Interviewer: The target is L-rhamnose mutarotase from Rhizobiaceae: MGSTKAFLLRIRQGKIAEYKRRHAQIWPEMVEALEQLGYRHYDIFVHEDSGCVFGHVLIDSTVTGQADHPTILRWRAYMADVLEMDGDLPVQEALEKVFALSHHV

The starting binder is a nanobody: QVQLVESGGGLVQAGDSLRLSCAASGRTRNIYAMAWFRQAPGKEREFVAAIFLSDGDTYYADSVRGRFTISKDNAKNTVNLRMNSLKSEDTAIYYCAAKRRLYGFFVFFESNYRYWGQGTQVTVSS

Modelled complex:
Amino acid sequence: MGSTKAFLLRIRQGKIAEYKRRHAQIWPEMVEALEQLGYRHYDIFVHEDSGCVFGHVLIDSTVTGQADHPTILRWRAYMADVLEMDGDLPVQEALEKVFALSHHV
Amino acid sequence: QVQLVESGGGLVQAGDSLRLSCAASGRTRNIYAMAWFRQAPGKEREFVAAIFLSDGDTYYADSVRGRFTISKDNAKNTVNLRMNSLKSEDTAIYYCAAKRRLYGFFVFFESNYRYWGQGTQVTVSS
């Protein structure tokens, strides 16, 4: 009922270790919020030489989300000092899917 | 730098159908998703439906699921909302919105939409 999507983020210079630590210690309520918003699979990869982060997610499109989830907003603010920002929003670019194998059978 | 223009609003009776259109112009290649929001008198603006332009995935508020259909058409940069089985509670100003490839995938979050139309009135009489 949904498809996989991917994103790109950039970690601020010198902040890779902190980025990793915060995800290793992710808030339990953040996990709950992602589940409530339909996230069924969520992998995050870091390319340390560039500071680029790639996420690969499966989102269930049948789940009705709430207006601006307060836990997501708190996490966004919490991560502002480690991520490249555009104002108060992280620069998180959606990537175009150009090949999918797992969708044909 | 993106202009959104809604059309197709009007006065209809309960049970009727109506089709809204939203045309995007300007720097449209950066648009990742388009959505409809609505605002009834005295209420906060609420999410109605969204479509991802790259893969066509659609999302609906529970109050409209099964009655409304969002689609993109072949002319590109145009998104439609076909509204069937209209009810008096569907009366609202309907806004087209567009989000860039930035700010994640949460299409329900009004705060993630940078570009907004001026709205088109839909009135459903009993």

Where do they meet?

Designer: The binder's CDR3 loop covers target strand residues, including F7, V57 and A94, and reaches helical L37 and I72. CDR2 meets the target's S3 and K5. Numbering is sequential along each chain, with no antibody scheme. All structures and outcomes here are computed predictions, not measurements.

Interviewer: What does F105L do in CDR3?

Designer: Predicted binding is about the same. Leucine keeps the target's K5, F7 and A94 but gives up A6, V57 and I59, so a smaller hydrophobic side chain seems adequate. The starting design stays the incumbent, the best so far, which changes only when a variant beats it.

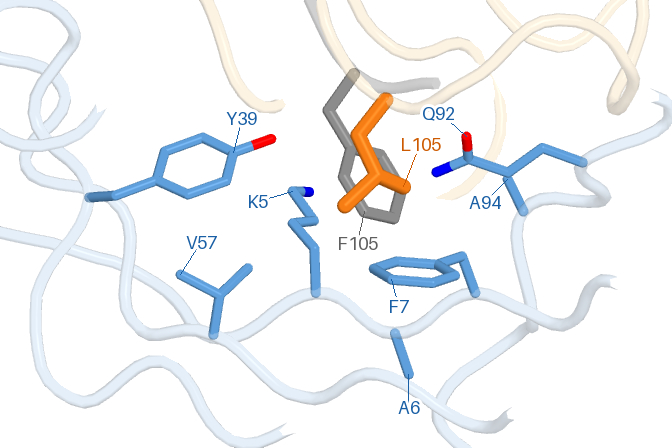
F105L is shown near target K5, F7, V57 and A94, with the old side chain gray, the new one orange and target residues blue. Throughout, dashed lines are the polar contacts of just the one model drawn; only those that persist from model to model count as bonds in the text.

Interviewer: And G104P, next door?

Designer: The modelled interface deteriorates. Glycine only grazes target Q92, and the proline variant cannot be placed reliably. The loop may need a backbone shape that proline forbids.

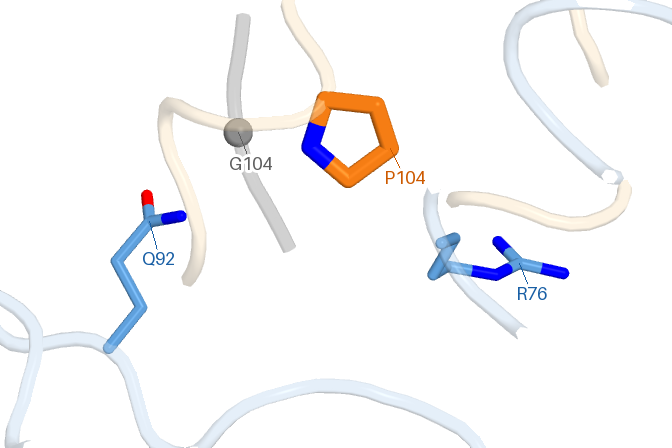
G104P is shown with target R76 and Q92.

Interviewer: How about S111G, further along CDR3?

Designer: Predicted binding is weaker. Serine hydrogen-bonds to target D68, and glycine has no hydroxyl to offer. That loss or added flexibility could be responsible, though the variant's pose is uncertain.

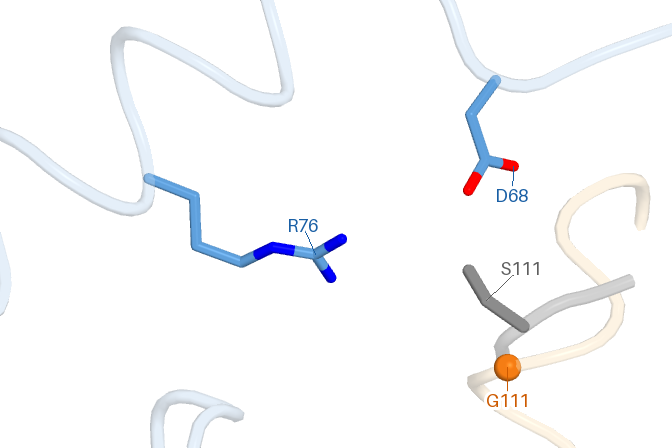
S111G is shown with target D68 and R76.

Interviewer: What happens with F108R in the same loop?

Designer: The modelled interface holds about level. Phenylalanine rests against target T64 and G65, whereas arginine just brushes V63 and G65. An aromatic ring appears optional here.

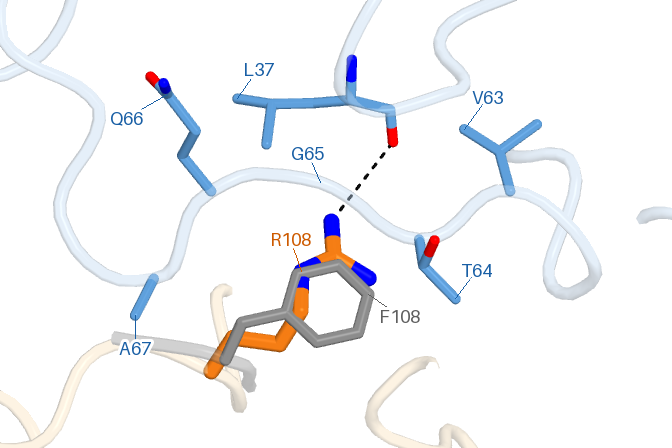
F108R is shown with target V63, T64 and G65.

Interviewer: And R114M, near the end of CDR3?

Designer: Predicted binding hardly changes. Arginine skims target D86 and L89, and methionine finds no lasting partner, which suggests a peripheral position.

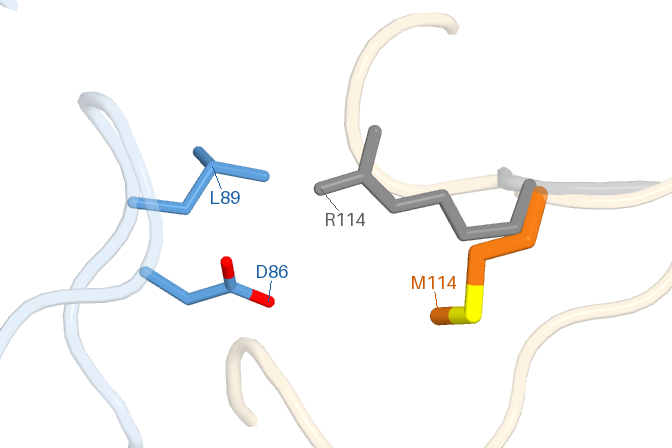
R114M is shown with target D86 and L89.

Interviewer: Over in CDR2, what about Y59L?

Designer: It leaves predicted binding much as it was. Packing shifts from target S61 to T64. Other CDR2 residues lose contacts with target S3 and K5, while binder S111 gains hydrogen bonds to target D68 and R76, perhaps compensating.

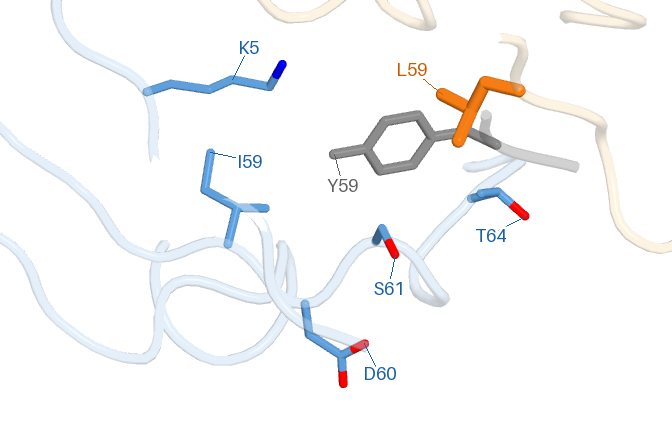
Y59L is shown with target K5, S61 and T64.

Interviewer: How does F109W fare in CDR3?

Designer: The modelled interface deteriorates. Phenylalanine nestles among target A67, D68, H69 and I72. Tryptophan may be too bulky for that space, but there is no dependable pose to confirm it.

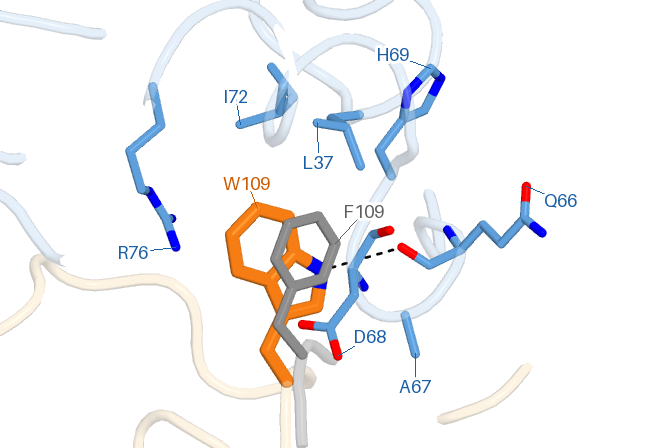
F109W is shown with target A67, D68, H69 and I72.

Interviewer: And D57N in CDR2?

Designer: This variant has weaker predicted binding. Aspartate hydrogen-bonds to target S3 and forms a salt bridge with K5. Asparagine is similar in shape but neutral, so the charge probably matters, although the variant's placement is unresolved.

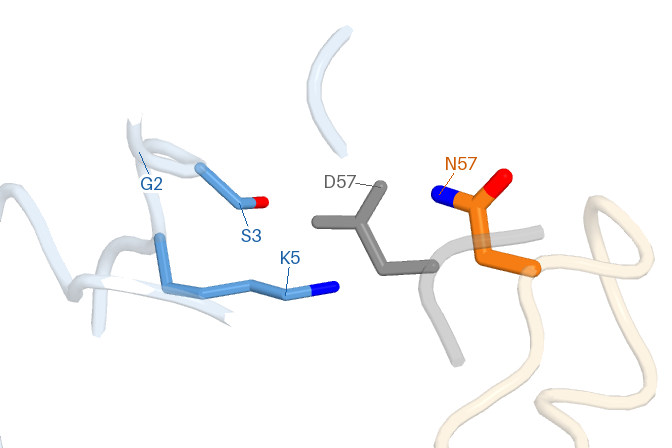
D57N is shown with target G2, S3 and K5.

Interviewer: What about the adjacent substitution, T58P?

Designer: The modelled interface is no better or worse. Either residue makes only glancing contact with target S61. Framework hydrogen bonds to target T64 disappear, while CDR3 picks up contacts with target Y39 and D68.

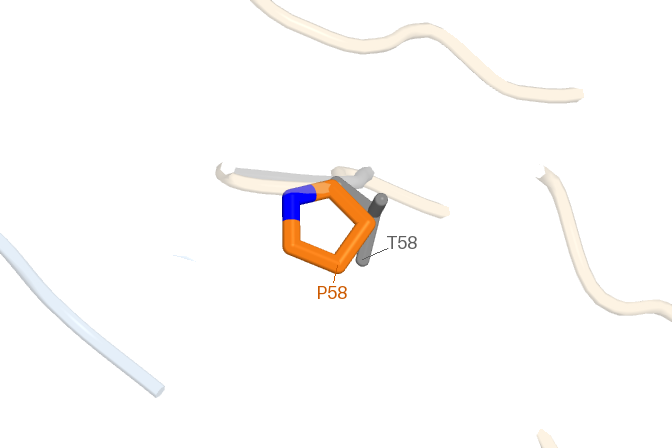
T58P is shown with no target residue near enough to draw.

Interviewer: What does R100K do in CDR3?

Designer: Predicted binding is stronger, and this variant becomes the incumbent. Neither residue holds a stable contact with the target, so direct contacts don't explain it. Elsewhere, binder S111 gains hydrogen bonds to target D68 and R76, and binder F109 leaves target A67. The loop may be settling differently.

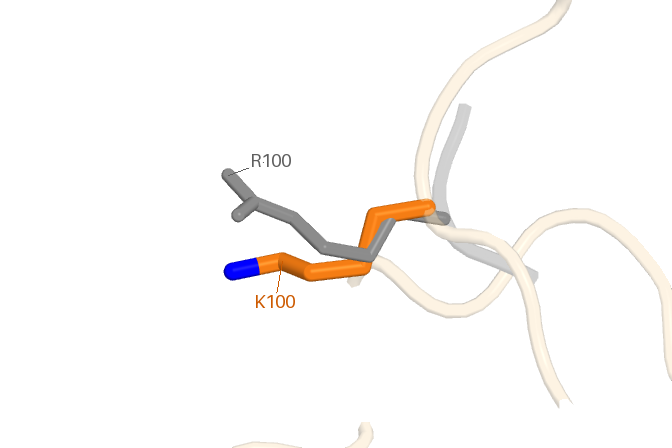
R100K is shown with no target residue within drawing range.

Interviewer: With K100 in place, what about F106P in CDR3?

Designer: There is little change in predicted binding. Phenylalanine lies against target L37 and Y39, while proline scarcely reaches Y39. The phenyl ring apparently adds little.

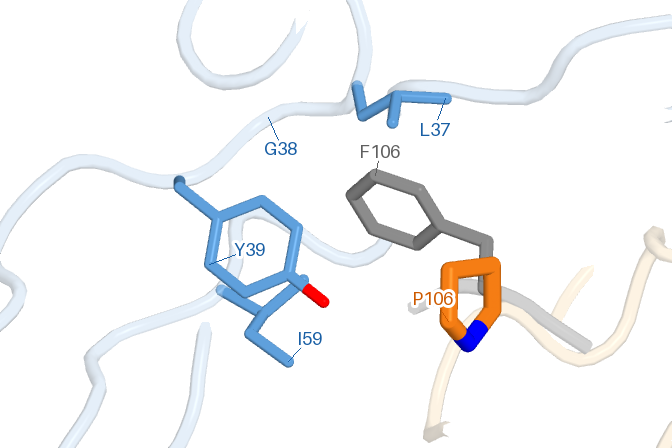
F106P is shown with target L37, G38 and Y39.

Interviewer: And F109K?

Designer: Predicted binding is far weaker. In the incumbent, phenylalanine sits against target L37, D68, H69 and I72. The variant has no trustworthy pose, but a charge probably suits the greasy leucine and isoleucine poorly, even with an aspartate nearby.

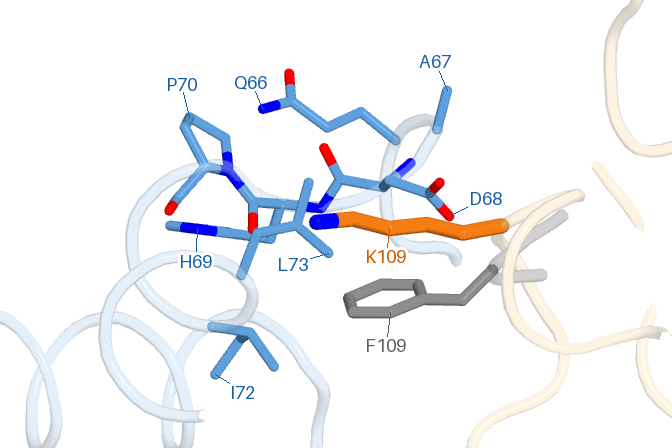
F109K is overlaid on the incumbent's pose, with target D68, H69 and I72.

Interviewer: How does F106I compare?

Designer: The modelled interface is roughly unchanged. Isoleucine keeps the packing with target Y39 and loses L37. As with proline, shrinking this side chain seems to cost little.

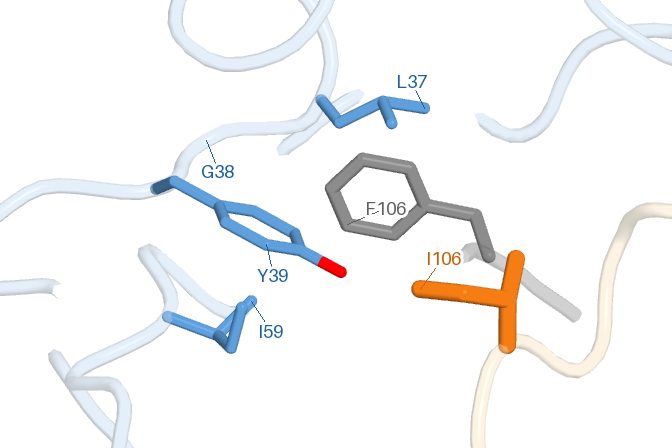
F106I is shown with target L37, Y39 and I59.

Interviewer: What about N112E, also in CDR3?

Designer: The modelled interface improves, so E112 joins K100 in the incumbent. Asparagine's hydrogen bond to target R76 becomes a salt bridge from glutamate. That charge pairing plausibly outweighs the loss of binder S111's hydrogen bond to the same arginine and binder R114's salt bridge with target D86.

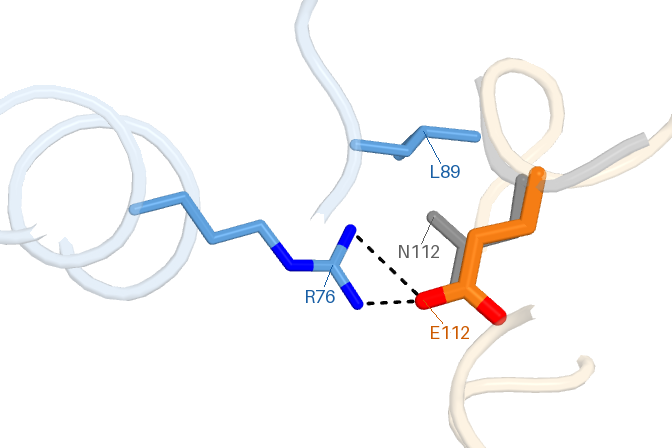
N112E is shown with target R76 and L89.

Interviewer: And F105H on that background?

Designer: Predicted binding weakens. Histidine keeps target F7 and hydrogen-bonds to Y39 and Q92, but abandons K5, A6, V57 and A94. Since leucine is tolerated, this patch seems to prefer nonpolar packing to new hydrogen bonds.

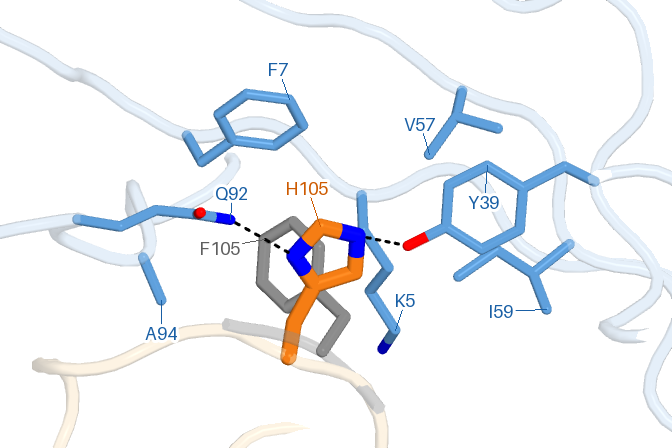
F105H is shown with target F7, Y39, V57 and Q92.

Interviewer: What comes of Y59D?

Designer: The modelled interface deteriorates. Tyrosine leans on target I59 and S61, whereas aspartate lies against T64. Leucine makes a similar move without penalty in the earlier background, so charge or lost hydrophobicity is the likelier cause.

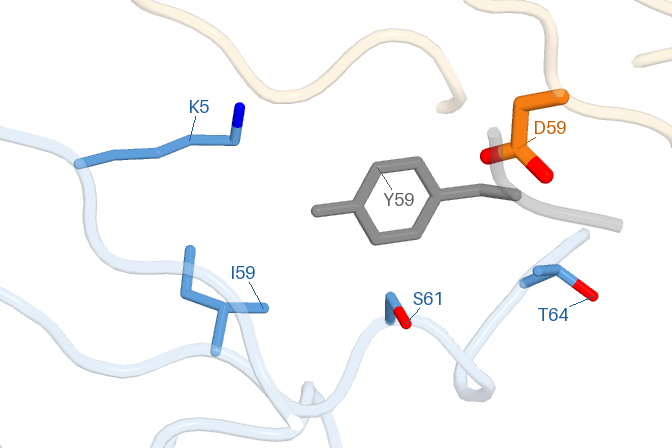
Y59D is shown with target I59, S61 and T64.

Interviewer: And Y32R in CDR1?

Designer: Weaker binding is predicted. Both side chains meet target A94, so that contact doesn't explain it. Binder Y60 and R65 lose hydrogen bonds to target T64, and the new positive charge may sit badly near target K5.

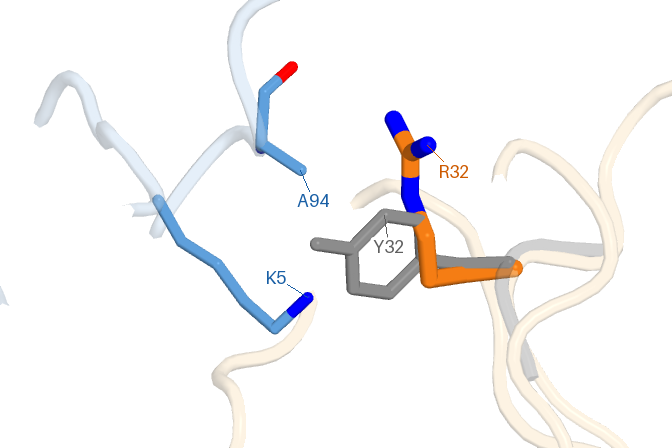
Y32R is shown with target K5 and A94.

Interviewer: What does F106W do?

Designer: Predicted binding is stronger, and the substitution is kept. Phenylalanine in the incumbent touches target L37, Y39, I72 and R76. Tryptophan gives up R76, reaches L34 and hydrogen-bonds to the backbone of L37. Its broad ring and NH group offer what phenylalanine, isoleucine and proline cannot, which may explain the gain. Binder R101 also shifts from target A94 to D86, D88 and L89, and could contribute.

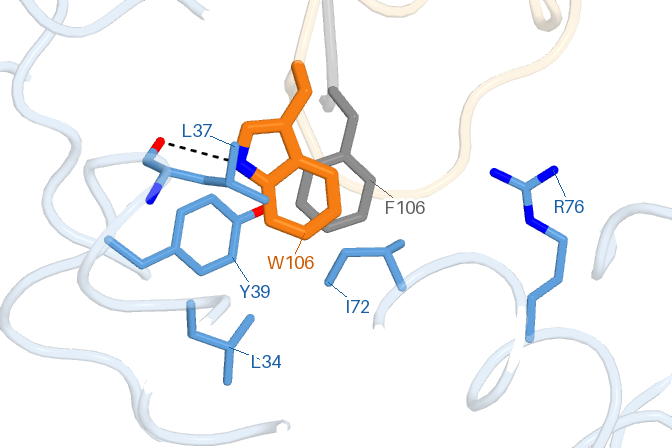
F106W is shown with target L34, L37, Y39 and I72.

Interviewer: Which design is best overall?

Designer: The one carrying R100K, F106W and N112E, whose predicted binding is far stronger than the starting design's: QVQLVESGGGLVQAGDSLRLSCAASGRTRNIYAMAWFRQAPGKEREFVAAIFLSDGDTYYADSVRGRFTISKDNAKNTVNLRMNSLKSEDTAIYYCAAKKRLYGFWVFFESEYRYWGQGTQVTVSS

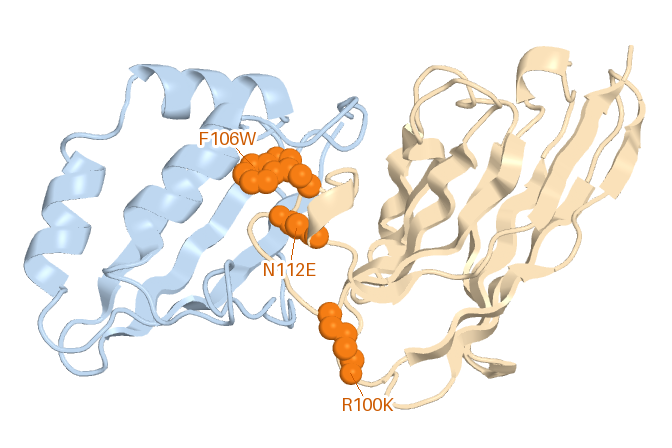
The final complex is shown with the target pale blue, the binder pale orange and side chains that differ from the start as orange spheres.

Interviewer: So what does this target want from a binder?

Designer: The predictions favor a hydrophobic CDR3 core. That means a nonpolar residue at binder position 105 against target F7, tryptophan at 106 against target L34, L37 and Y39, and phenylalanine at 109 beside target I72. Around that core, they favor acidic residues at binder 57 and 112, paired with target K5 and R76 respectively, and serine at 111 for target D68. Lysine is preferred to arginine at binder 100, apparently through an indirect effect.

Binder positions 58, 108 and 114 tolerate the substitutions tried, without gain. The predictions disfavor proline at 104, histidine at 105, glycine at 111, a neutral amide at 57, aspartate at 59 and arginine at 32. At 109 they disfavor tryptophan and, most of all, lysine.